# Side-chain replacements in a minibinder against a Pichia ubiquinone biosynthesis protein

The target was a ubiquinone biosynthesis protein from Pichia, or possibly one domain of it.

Target sequence: MTLRLSIIRQSNKCISNVGLKRNYHSFYHINKPIIDMKLIENQILNKAYEEYVPEFGFTNKSIENASFAMGLNNNSPNAIFNFTSLTKNLEMELILFHLKKCRENLNLLIKNKEFLIEFNKKSEFEKLNYLLNKRLLMNKPILKFLPNILGKMILPNNLNSSLIELHNLSDDITYYSGDRSNDFAWYSKRFSISSLYIQSELFQINDKSNDLSDTFKFVNDRLKEIENAAYIYNSVEEWAFFNAVSTINIIKSQLAKG

Starting binder sequence: MTEEEEREEERERRRRRRRERREELMEIMEIAMDVLLYLIIVINIYAVLNGINSDDVRSLDLELQGFFAGFAGAAAAEMEEEEEE

Computed backbone of the complex, before any changes:
């Protein structure tokens, strides 16, 4: 949360009157890698993530085995991470590494010129749908650990880091889809995508279909609902339609409950 | 002070107020977004744990998204009003 406000404030301090039309994905202009592999902590996390998580899960054991295999003292990981981490929980750092690795993989995909040729032919809806599905597909190798991961991510000490990564993901997906909305419409879109991702990830936990087809249908259906709601708000007196939609949805929810 | 200097000072003062208001609204939007996302997380986890169908929470989720979109629209309208002044 605070990181994004800080970046926005820095952008405003450095710009002229053109800032009203600027892209609000300021992390995109920082030119920093999502994962800096020069740092020893990330090298340890990468080895743990690739070699030990399949067997031991997102646990301190995976990190300890990776540290030991790299010739480091197995009792030093806590000291290494204390000065560079938003959390002191090594298991949460490994979870954050998964999230960052997935975002890095999406970024690499968007930088691929052969992919972009076909991707740029898609509509904004098709781009959003594709990117959300692609991100959810990246959970497949660790799907059996996903309930544990989510349980750790919502703990009070970890929640801020989790929300930061969720916001970063929705920012990336929205930006890659071609959205160049103004200041406040951009926030509305980012919120909708973040919400959809949370619901889709939770739906994915219990998806028993081949190749996550039920999850992909869920994403497609919910994205259509978001698009329809956005059309209603933009085309007529927003206050009146917003109140009407809200009232109808409340009544439907109460009737469905029985 | 000349008339032109007074007009330029007033324009600069107006630009500064607009930037400050915009930053304030953006901070409010960030806080509102985090609160609403946390509510959505809690509601959806509660639904999963109690075996509640995702369709049953769908209308509430769309309502929260609509509420936030309306809030963003109101903020944009305030910035447009200040521009016209």

All structures and binding outcomes described here were computed rather than measured.

## 1. Position 67

The first round changed F to I at position 67, on the binder's second helix, where the ring had rested against target F242. Predicted recognition of the target was about equal to that of the parent (the best design so far), which was kept. I67 had no lasting target contact, suggesting that the aromatic packing had contributed little.

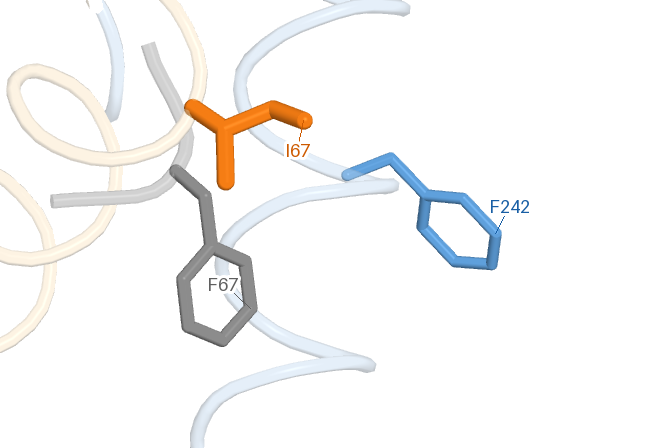
F to I at position 67 near target F242, with the old side chain gray, the new one orange and target residues blue. Here and below, any dashes link polar atoms that lie close in one sampled model; the text counts only contacts that most of the models share.

## 2. Positions 23 and 27

On the first helix, E to A at position 23 was combined with E to K at position 27. E23 had no persistent partner, and E27 only grazed target L5. Predicted binding was roughly equivalent to the parent's, and neither replacement was kept. Neither new residue engaged the target, which probably explained the tolerance of both charge changes.

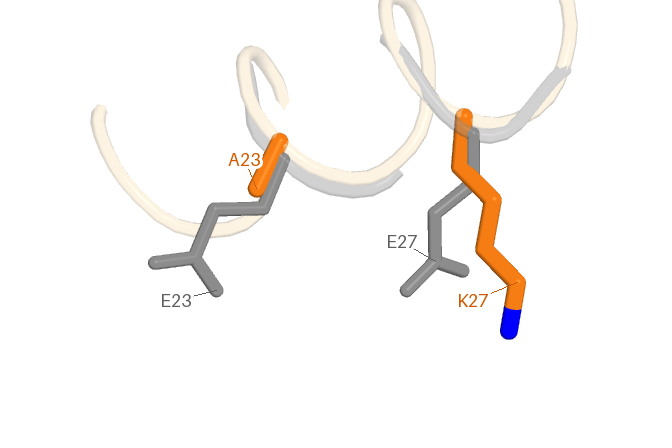
E to A at position 23 and E to K at position 27, with the old binder laid onto the new pose and no target residue near enough to draw.

## 3. Position 40

This round changed I to F at position 40, where the first helix had packed against target F191. The variant was predicted to perform far worse than the parent and was discarded. It could not be placed reliably on the target, perhaps because a rigid ring needed more room than the isoleucine had occupied.

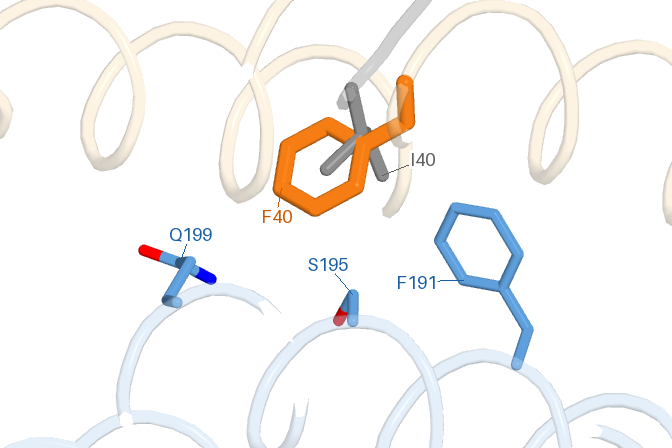
I to F at position 40, with target F191, S195 and Q199.

## 4. Positions 63 and 76

The second helix received E to S at position 63 and A to N at position 76. E63 had lain against target S246, and A76 against target F184. Predicted recognition improved, and this variant became the parent.

S63 made no consistent contact, whereas N76 packed against target D183 and F184 and hydrogen-bonded to D183 and the backbone of F184. The binder shifted, losing its R22 salt bridge to target D183, its L37 packing on target S195 and its D61 hydrogen bond to that serine. An amide plausibly suited the polar groups around the F184 ring, but the replacements were not tested separately, so neither could be credited alone.

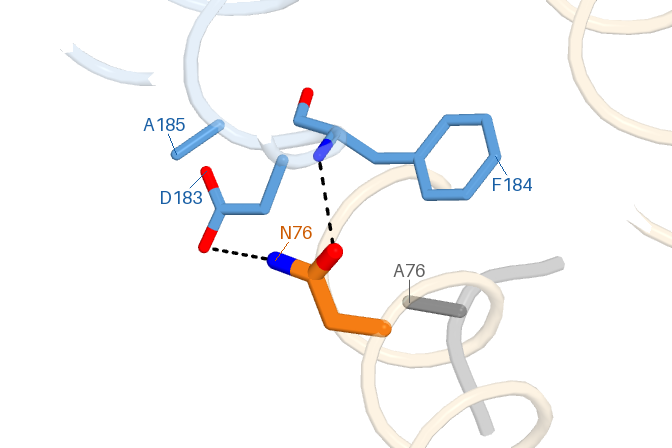
A to N at position 76, with target D183, F184 and A185.

## 5. Positions 71 and 76

Next, F to W at position 71 accompanied N to K at position 76. F71 had no regular target contact, while N76 bonded to target D183 and F184. Modelled binding was far weaker than the parent's, and both replacements were dropped. No dependable complex emerged. Lysine might have disrupted the amide's hydrogen bonds, or tryptophan might have crowded the interface.

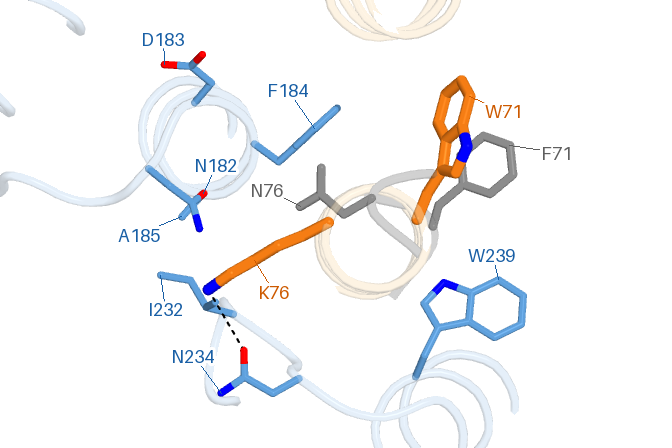
F to W at position 71 and N to K at position 76, with target residues including D183, F184 and W239.

## 6. Position 62

This round changed L to K at position 62, on the second helix, where leucine had packed against target E225. The variant was predicted to perform far worse than the parent, which was retained.

K62 formed a salt bridge with E225, but the binder moved. Among other changes, binder D34 left target L163, and binder E27 lost the salt bridge to target R9 present in the parent. The new ion pair apparently did not compensate for removing a hydrophobic side chain.

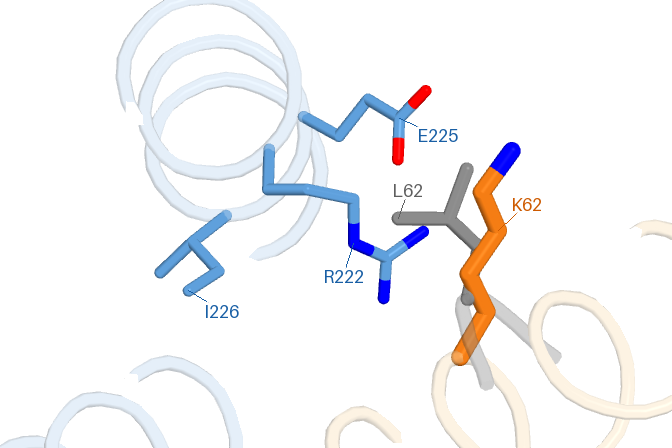
L to K at position 62, with target R222, E225 and I226.

## 7. Position 36

The first helix received L to I at position 36, another residue lying against target F191. Predicted recognition was far poorer than in the parent, and the replacement was rejected.

I36 still reached F191, but the binder shifted and again lost contact with target R9 and L163, while regaining contacts with target S195. Isoleucine branches next to the backbone and is less favorable in helices, so it may have altered how the helix sat.

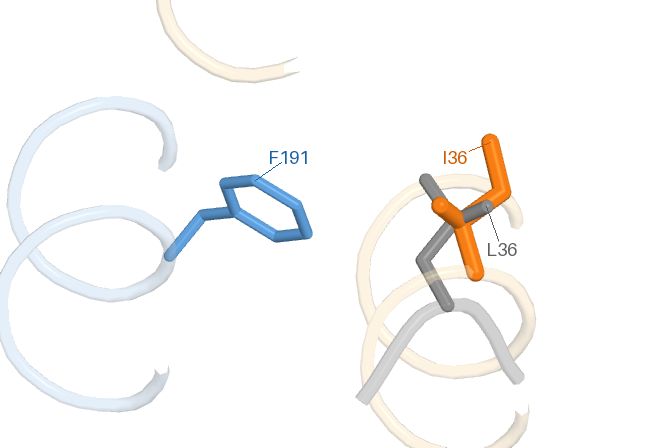
L to I at position 36, with target F191.

## 8. Position 33

This round changed M to I at position 33, where the first helix had met target H167, Y187 and F191. Predicted binding was weaker than the parent's, so methionine stayed.

I33 kept the same partners, but the binder was displaced and its E30 lost a hydrogen bond to target Y187. Flexible, unbranched methionine probably fitted among these rings more easily.

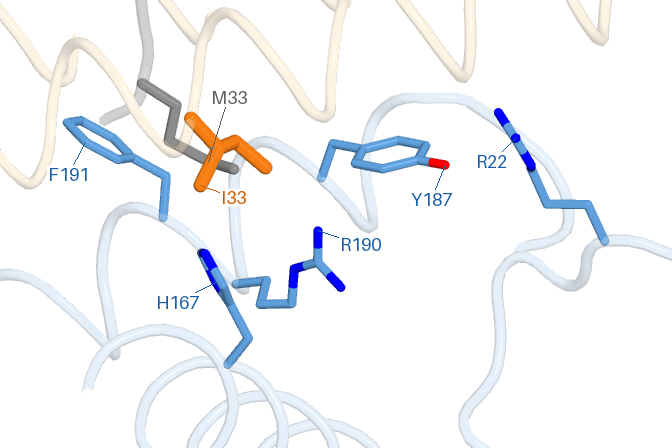
M to I at position 33, with target residues including H167, Y187 and F191.

## 9. Position 67

The replacement was F to W at position 67, whose ring now lay against target A244. The variant was predicted to perform about on par with the parent and was not adopted.

W67 packed against target W239 and N243, while binder E27 lost its salt bridge to target R9. As with isoleucine earlier, changing this side chain mattered little, suggesting a permissive edge of the interface.

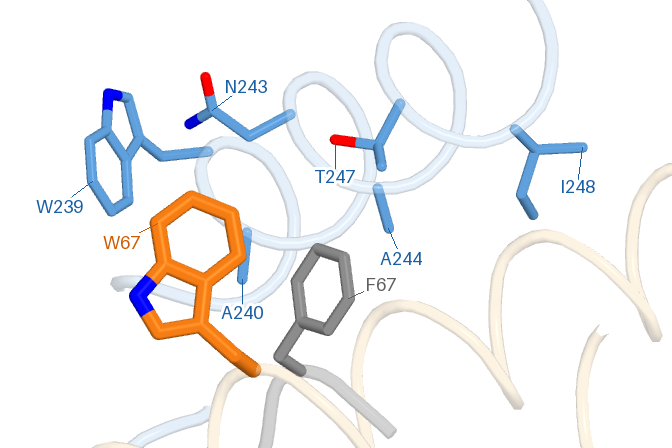
F to W at position 67, with target residues including W239, N243 and A244.

## 10. Positions 68 and 69

On the second helix, F to H at position 68 was paired with A to Y at position 69. F68 had packed against target Y187, S188 and F191, while A69 only brushed target S188 and Y233. Predicted recognition was far poorer than in the parent, and the pair was discarded.

The binding arrangement became uncertain. Polar histidine may have suited the aromatic patch poorly, or tyrosine may have lacked room, but their effects could not be separated.

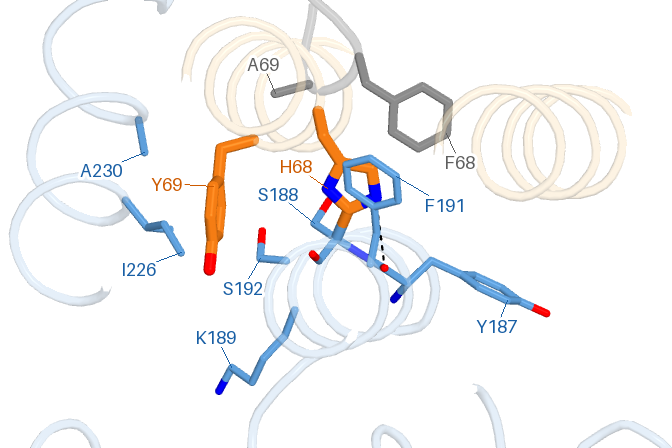
F to H at position 68 and A to Y at position 69, with target residues including Y187, S188 and F191.

## 11. Positions 38 and 58

This round combined Y to P at position 38 with R to P at position 58, one in each helix. Y38 had rested on target L159, and R58 had formed a salt bridge with target E225 beside the like-charged target R222. Computed binding was far weaker than the parent's, and neither replacement was kept.

No trustworthy placement was found. Proline cannot donate a backbone hydrogen bond, so either replacement could have distorted its helix as well as removing contacts.

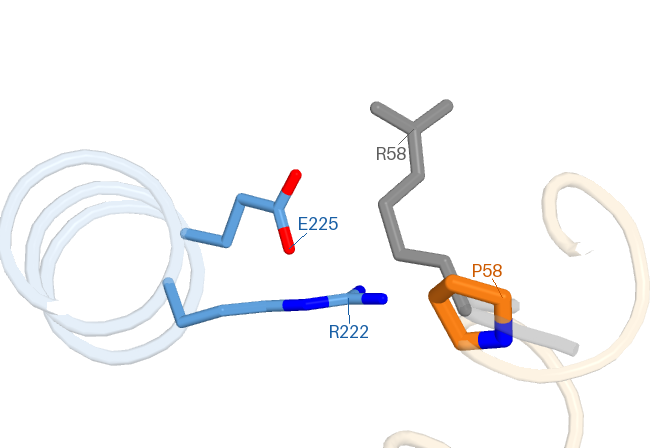
R to P at position 58, with target R222 and E225 and the variant laid onto the earlier design's pose.

## 12. Position 64

The second helix received L to A at position 64, where leucine had only lightly touched target F191. The variant was predicted to perform worse than the parent and was set aside.

The binder shifted, bringing A64 against F191 and moving binder M33 from target Y187 toward R190. Leucine's bulk may have supported the helices' placement despite its slight direct contact.

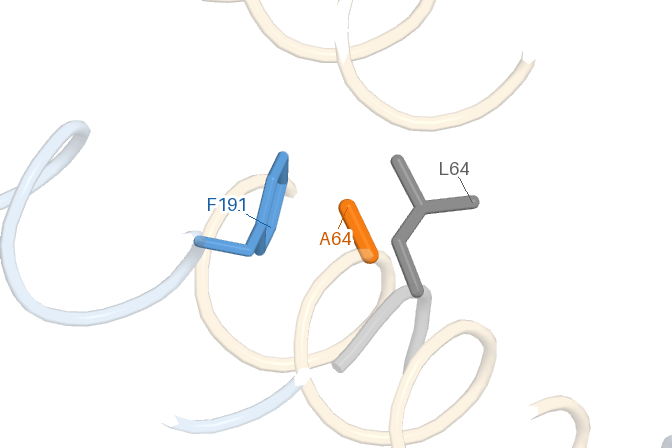
L to A at position 64, with target F191.

## 13. Position 61

This round changed D to N at position 61, on the second helix, where aspartate had packed against and hydrogen-bonded to target Q199. Predicted recognition improved, and the variant became the parent.

N61 preserved both interactions. Nearby, binder Q65 switched its hydrogen bond from target S192 to S195, and binder I40 moved from target F191 to I198. A neutral amide is less costly to shield from water than a carboxylate, which may have favored it against the uncharged Q199.

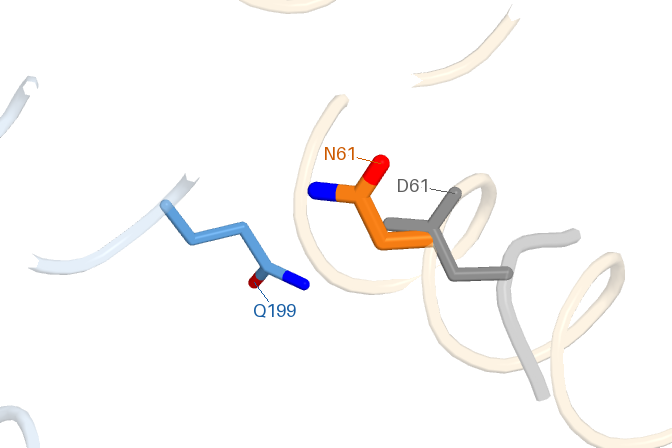
D to N at position 61, with target Q199.

## 14. Position 74

The replacement was A to E at position 74, a second-helix residue without a stable target partner. Predicted binding was about equivalent to the parent's, and alanine was retained.

E74 only skimmed target V236. The binder shifted, adding a hydrogen bond from its S63 to target N243 and packing its F67 against V236, but these apparently peripheral contacts brought no clear benefit.

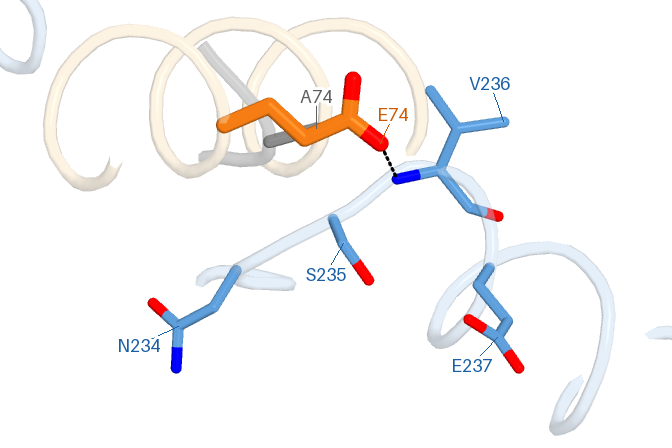
A to E at position 74, with target N234, S235, V236 and E237.

## The best design and the target's preferences

The best design came from round 13 and carried E to S at position 63, A to N at position 76 and D to N at position 61. Its interface was modelled with confidence, and it was predicted to bind far better than the starting design.

Final binder sequence: MTEEEEREEERERRRRRRRERREELMEIMEIAMDVLLYLIIVINIYAVLNGINSDDVRSLNLSLQGFFAGFAGAANAEMEEEEEE

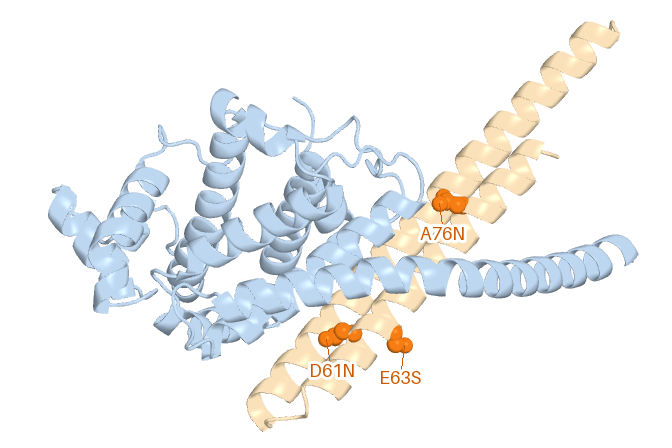
The final complex, with the target pale blue, the binder pale orange and side chains differing from the start as orange spheres.

The predictions favored hydrophobic side chains of particular shapes around target Y187 and F191: methionine at binder position 33, leucine at 36 and 64, and probably phenylalanine at 68. They also favored isoleucine at 40, against target I198, and leucine at 62, against target E225 and I226. Binder L25, M26, M29 and M79 covered target F184, although they were never varied.

At polar sites, the predictions favored neutral amides: N61 facing target Q199 and, less certainly, N76 beside target D183, in combination with S63. Binder positions 23, 27, 67 and 74 tolerated the replacements tried. The changes to avoid, on this computed evidence, were branching next to the backbone at 33 or 36, an aromatic ring at 40, lysine at 62, truncation at 64 and prolines within the helices.